A nanobody against the GlmZ(sRNA)-inactivating NTPase of Amycolatopsis

The starting design was a 117-residue nanobody modelled against a mostly helical surface of the Amycolatopsis GlmZ(sRNA)-inactivating NTPase, with CDR2 supplying most of the contact. All structures and outcomes described here were computed, and none was confirmed by experiment.

Target sequence: MIQPAVNELTKVIVESFGYLHGEPPQAHLVVDLRNCLHNPAADPAMREMTGLYPQVHQHVLDTPGTFDVLAGVLETTRVLHRLHDLRSRKVTVAFGCAGGRHRSVVLANELTAALNREGIATTVTHRDISRPVVRTNR

Starting nanobody: QVQLQESGGGLVQPGGSLRLSCAASGFTDDIRLMRWYRQAPGEEREFVAFITLLFGGTNYADSVKGRFTISRDNGKNTLYLQMNSLKPEDTAVYFCVARTSSGRESWGQGTQVTVSS

Predicted complex (target, then binder):
Amino acid sequence: MIQPAVNELTKVIVESFGYLHGEPPQAHLVVDLRNCLHNPAADPAMREMTGLYPQVHQHVLDTPGTFDVLAGVLETTRVLHRLHDLRSRKVTVAFGCAGGRHRSVVLANELTAALNREGIATTVTHRDISRPVVRTNR
Amino acid sequence: QVQLQESGGGLVQPGGSLRLSCAASGFTDDIRLMRWYRQAPGEEREFVAFITLLFGGTNYADSVKGRFTISRDNGKNTLYLQMNSLKPEDTAVYFCVARTSSGRESWGQGTQVTVSS
């Protein structure tokens, strides 16, 4: 199954990733969430879920700082889109957290929803959402 | 304080559709997200769907995914729940809930949805 080629219509590409699963993607804006938003994986019930599940989604939204980070990234992305669109170029935005399963997934999805609601054609991918949970002994 | 008024409930046959509305009034400027919950007789309240008002992100309970759609009016504090392919199991009182930036929640009075043949 191949999705239709939407790259010609897409203006913004949003990606979530985990720092534990490889280097950050190349992007015009890379947002590191590791040290500014609480990690929901400390809760065993949420550890094996992803940011697609309503419980994790709501938990991340209730985490102090999430709305502020999203609002700032949204405004920056609007500006970059306006400037890049003059040159027919796309904007790429990446959100990273440790595992790439919770915080980065939620923020990437919310940014994508916001941009699409404003008529800025936006796609999202979640690079590491299916990767195993990585636990450290430290 | 935020005040919420639900409407649109009623009696419908299985497979039918209803559209619930929730109008928010009062001090609405700092509402961050709105949700629908439901409660069937003898059961605890169950999450149905939510939407963030600033960003428009949505999420749904598994039991309603693909059948229900949460949305809002542009520039207005009116929340909708479009319910399609209704089943008897969807019979419940449906509540609208608003959450502000301070974390305070306001609940509506509920609207009855009954799905029966």

Residues are numbered sequentially along each chain, not by an antibody scheme. In CDR2, Phe55 lay against target Phe67, Leu70, Ala71, Leu74, Glu110 and Ala114, and Phe50 covered target His57, Gln58 and Leu61. Thr52 and the Gly57 backbone hydrogen-bonded to target Glu110, the Leu53 backbone to target Arg117, and Asn59 to the target's His57 and Leu52 backbone.

Outside that loop, Arg32 rested on target Phe67, Arg35 hydrogen-bonded to target Gln58, Phe47 met target Pro54, and Arg99 formed a salt bridge with target Asp62. Framework Arg72 sat near the like charge of target Arg117. Each variant was made from the running best, initially this design, and compared with it.

F55A+G57N was predicted to be strongly deleterious. The nanobody could no longer be placed reliably, leaving no new contacts to inspect. Alanine removed the ring that had covered a hydrophobic patch, while asparagine added a side chain where the backbone approached target Glu110. Either change could have been responsible.

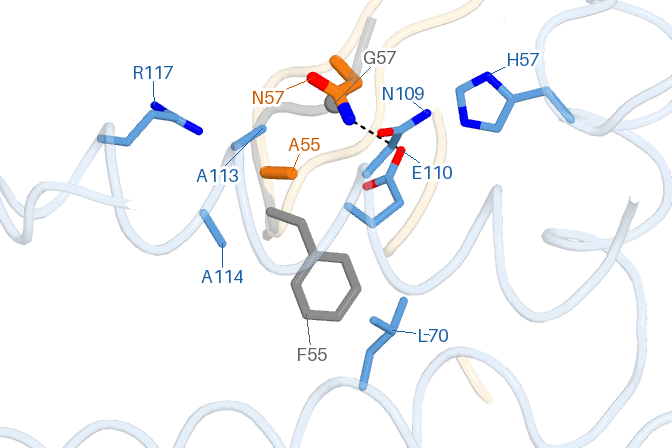
F55A+G57N near target Leu70, Glu110, Ala114 and Arg117, with old side chains in gray, new ones in orange and target residues in blue. These views use one predicted model apiece and draw its polar contacts as dashes; the text goes by what most predictions agree on, which may be fewer bonds.

F50Q+T58L scored far below the starting design and gave no dependable binding geometry. Binder Thr58 had only grazed target His57, whereas Phe50 had lain across target His57, Gln58 and Leu61. Exchanging that ring for a flexible polar amide seemed the likelier cause, although the mutations were not separated.

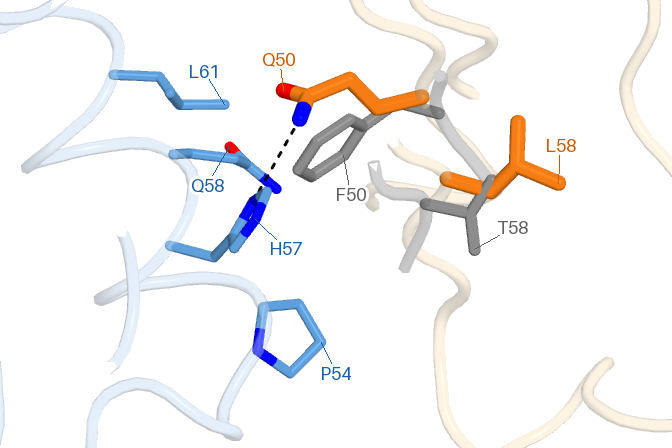
F50Q+T58L beside target Pro54, His57, Gln58 and Leu61.

F50Q+F55M was computed to be highly unfavorable, and the arrangement of the complex became uncertain. Both aromatic contacts of CDR2 had been replaced at once. Methionine is hydrophobic, but its flexible chain offers a different surface from a flat ring and may have added to any cost of Gln50.

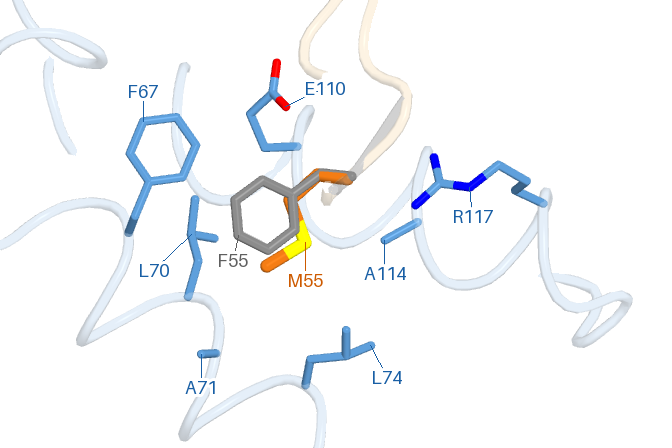
F55M among target Phe67, Leu70, Ala71, Leu74 and Ala114.

T52N+L54V was predicted to be beneficial. Asn52 kept threonine's contacts with target Leu61 and Glu110, including the hydrogen bond to the latter, and also reached target Phe67. Val54 settled against that same ring, whereas Leu54 had only brushed target Arg117. Fuller coverage of Phe67 plausibly explained the gain, and both mutations were carried forward.

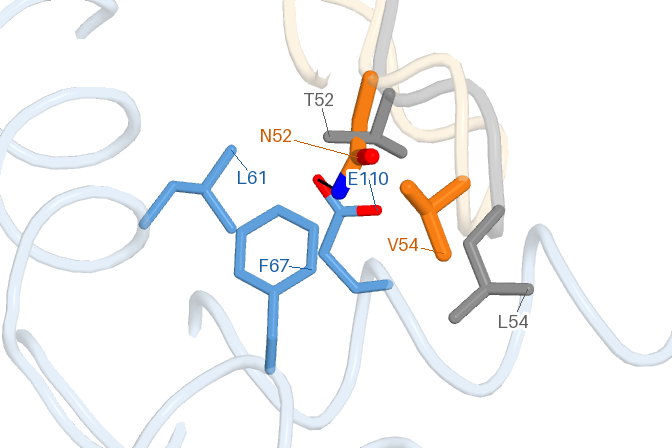
T52N+L54V with target Leu61, Phe67 and Glu110.

V54L+G57T scored far below the new running best, with no trustworthy placement on the target. It removed the valine that had met target Phe67, but leucine at that position had been compatible with the starting complex. Suspicion therefore fell more on Thr57, whose branched side chain might have hindered the backbone hydrogen bond to target Glu110.

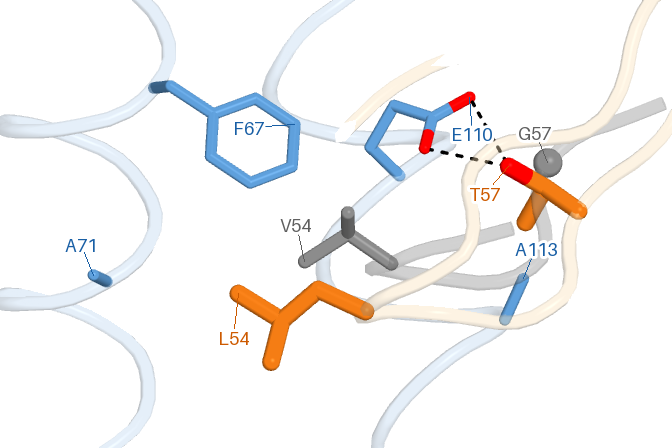
V54L+G57T near target Phe67, Ala71, Glu110 and Ala113.

For R32A+G56R, the prediction was strongly unfavorable, and no clear binding mode emerged. Alanine cut away the long side chain that had rested on target Phe67. Gly56 had lightly touched target Glu110, Ala113 and Arg117, so an arginine there might have introduced crowding or repulsion from Arg117.

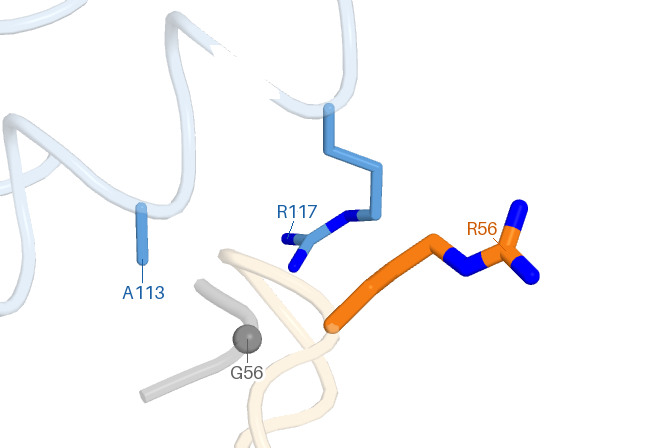
G56R beside target Ala113 and Arg117.

F50Q+G57N was predicted to be severely deleterious. The model did not settle on a complex after losing the ring over target Leu61 and the glycine beside target Glu110. Both substitutions had already fared badly with other partners, which strengthened the case against them without isolating either.

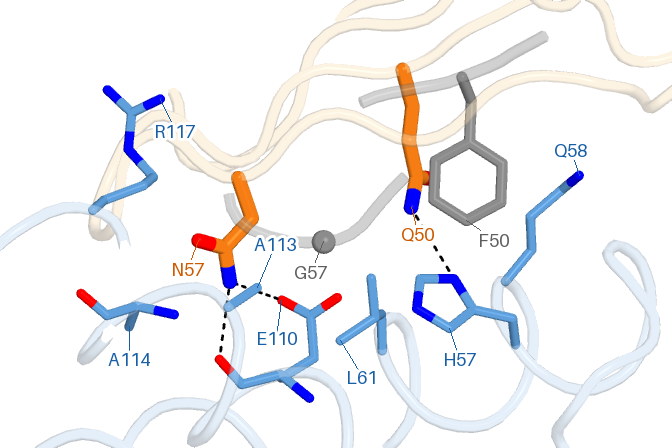
F50Q+G57N with target His57, Gln58, Leu61 and Glu110.

N52I+R99Y scored far below the running best and left the nanobody's position unresolved. An isoleucine side chain could not reproduce the hydrogen bond from Asn52 to target Glu110, and tyrosine lacked the charge that had paired Arg99 with target Asp62. Depriving these carboxylates of their partners was a reasonable explanation.

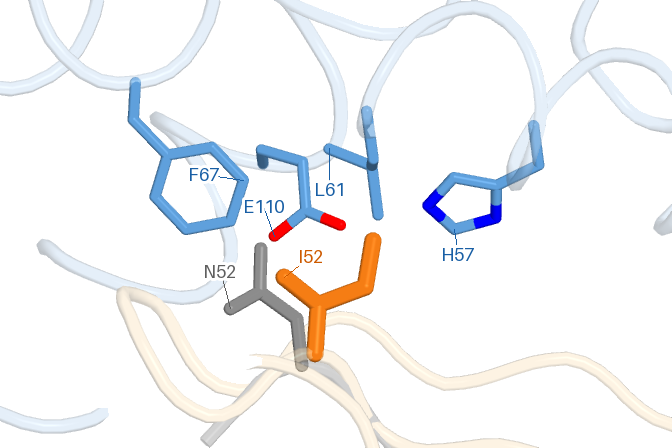
N52I, laid onto the earlier design's pose, near target His57, Leu61, Phe67 and Glu110.

L33V+G103R was computed to be favorable. Gly103 in CDR3 had made no consistent contact, but Arg103 lay against target Asp62 and hydrogen-bonded to its backbone. Binder position 33 stayed peripheral, with leucine skimming target Leu61 and Asp62 and valine only Leu61. The arginine's reach toward an acidic residue was the more visible explanation, though valine may have contributed. Both mutations entered the running best.

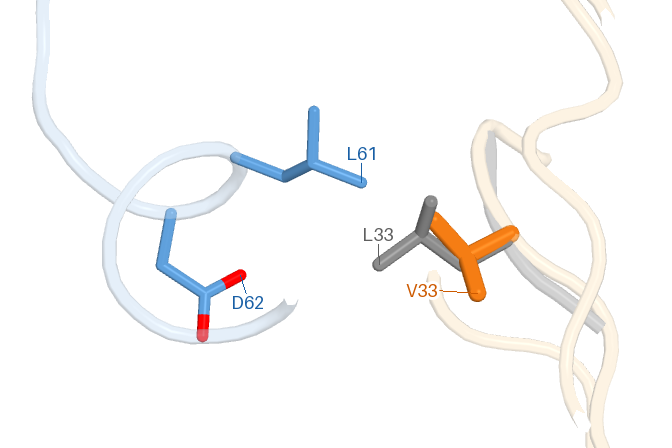
L33V beside target Leu61 and Asp62.

F55V+N59F was predicted to be strongly deleterious, and it yielded no reliable complex. Valine was probably too short to span the patch that Phe55 had covered. Phenylalanine at binder position 59, meanwhile, had no polar group to replace the hydrogen bonds to the target's His57 and Leu52 backbone.

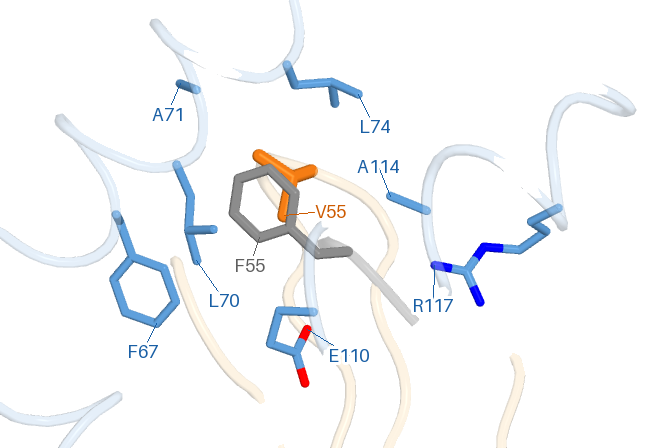
F55V among target Phe67, Leu70, Ala71, Leu74 and Ala114.

F50L+F55M scored below the running best. Phe50 had by then been touching target Pro54, His57, Gln58 and Leu61, and Leu50 retained only His57 and Gln58. Met55 preserved much of the old packing and the main-chain hydrogen bond with target Ala114, but lost target Phe67 and Ala71. These nonaromatic side chains apparently held the site while covering less of it. The milder penalty than for F50Q+F55M suggested that position 50 tolerated leucine better than glutamine, although the backgrounds differed.

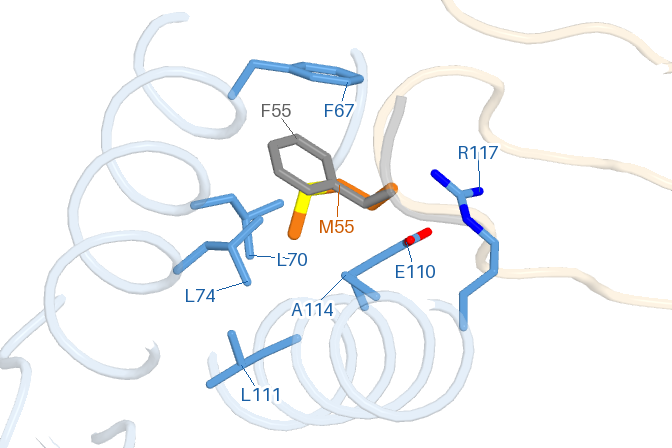
F55M with target Phe67, Leu70, Leu74, Glu110 and Ala114.

R35H+L53V scored above the running best. His35 hydrogen-bonded to target Gln58 as arginine had, and Val53, like Leu53 in the preceding design, made only glancing contact with target Arg117. The contacts did not explain the improvement. Both mutations were kept.

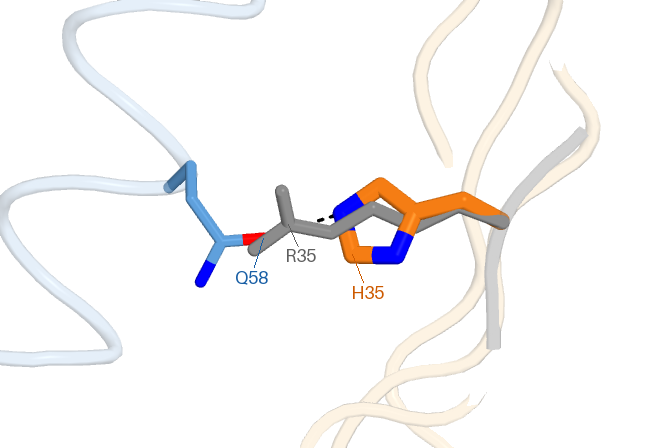
R35H beside target Gln58.

N59Y+R99Q was computed to be highly unfavorable. Tyr59 lay against target His57 and Glu110 and hydrogen-bonded to both, but gave up asparagine's contacts with target Leu52 and Pro54. Gln99 replaced the salt bridge with hydrogen bonds to target Gln58 and Asp62. Elsewhere, binder Asn52 lost target Leu61, and the Gly57 backbone lost its bond to target Glu110, perhaps displaced by the tyrosine. The new hydrogen bonds apparently did not make up for the arrangement they replaced.

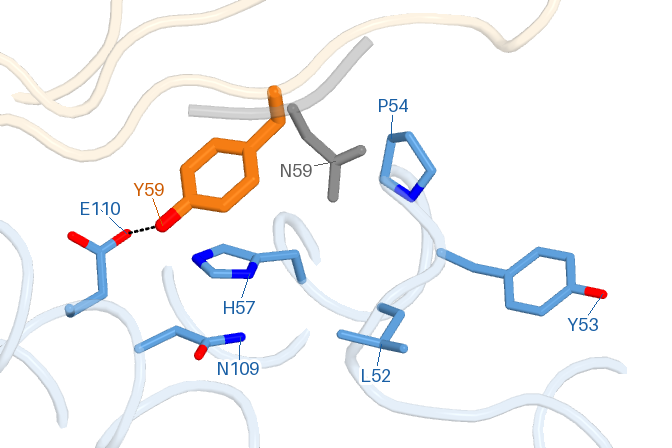
N59Y near target Leu52, Pro54, His57 and Glu110.

With F55Y+G57K, the design scored far below the running best and had no well-defined orientation. Tyrosine kept the ring but would have brought a hydroxyl into a largely nonpolar patch. Lysine, like asparagine and threonine before it, added bulk where Gly57 had approached target Glu110. Any attraction to that carboxylate was insufficient to rescue the pair.

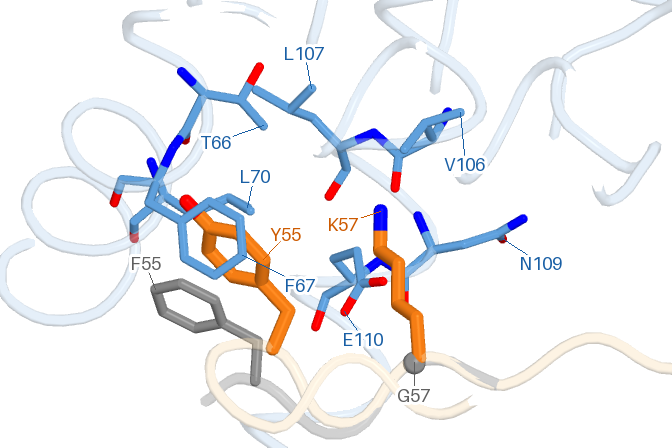
F55Y+G57K, laid onto the earlier design's pose, near target Phe67, Leu70, Val106 and Glu110.

R32K+N52T was predicted to be deleterious. Lys32 still rested on target Phe67, and Thr52 still met target Leu61 and hydrogen-bonded to target Glu110. However, neither Thr52 nor the unchanged Val54 reached Phe67. This suggested that Asn52 and Val54 worked together around that ring, although an effect of the lysine could not be excluded.

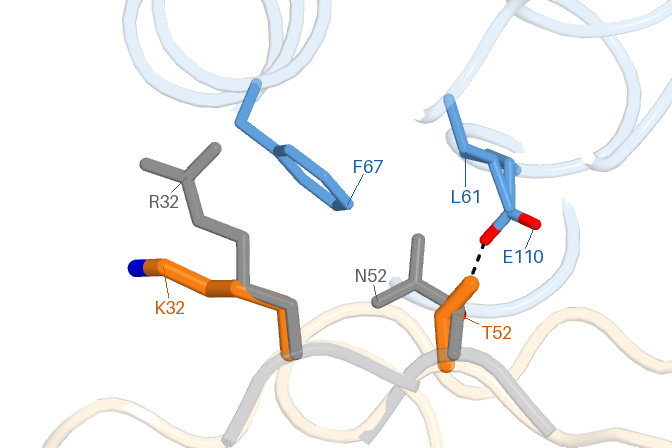
R32K+N52T with target Leu61, Phe67 and Glu110.

R32Y+R99E was computed to be strongly unfavorable, and no credible docking remained. Glu99 put a negative charge where arginine had paired with target Asp62, probably turning attraction into repulsion. The rigid ring of Tyr32 may also have fitted poorly against target Phe67.

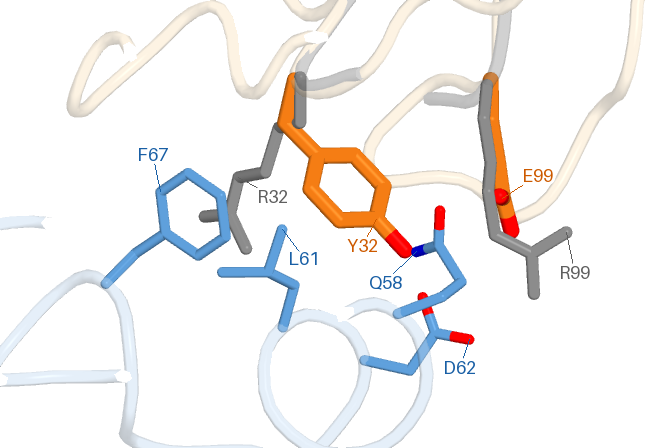
R32Y+R99E, laid onto the earlier design's pose, near target Gln58, Leu61, Asp62 and Phe67.

The best design overall carried L33V+R35H+T52N+L53V+L54V+G103R. It scored far above the starting nanobody, and its interface was predicted with confidence.

Final nanobody: QVQLQESGGGLVQPGGSLRLSCAASGFTDDIRVMHWYRQAPGEEREFVAFINVVFGGTNYADSVKGRFTISRDNGKNTLYLQMNSLKPEDTAVYFCVARTSSRRESWGQGTQVTVSS

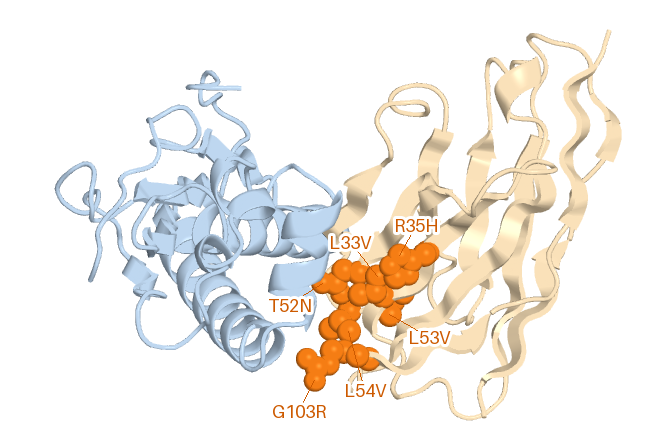
The whole final complex, with the target in pale blue, the nanobody in pale orange and side chains that differ from the start as orange spheres.

The predictions favored an interface built on CDR2, though the paired mutations left each positional preference an inference. Phenylalanine suited binder position 55, against target Phe67, Leu70, Ala71, Leu74 and Ala114, and position 50, against target Pro54, His57 and Gln58. Binder Asn52, Val54 and Arg32 gathered around target Phe67. Compact residues made the neighboring hydrogen bonds, with Asn52 and the Gly57 backbone engaging target Glu110, and Asn59 engaging target Leu52 and His57. Outside CDR2, the favored design offered His35 to target Gln58, and Arg99 and Arg103 to target Asp62.

The predictions argued against smaller or more polar replacements for the binder's Phe50 and Phe55, added side chains at Gly56 or Gly57, bulky aromatics at position 59, a nonpolar residue at 52, and loss of the positive charge at 99. They favored keeping that aromatic and hydrogen-bonded core intact while extending contact around the target's Phe67 and Asp62.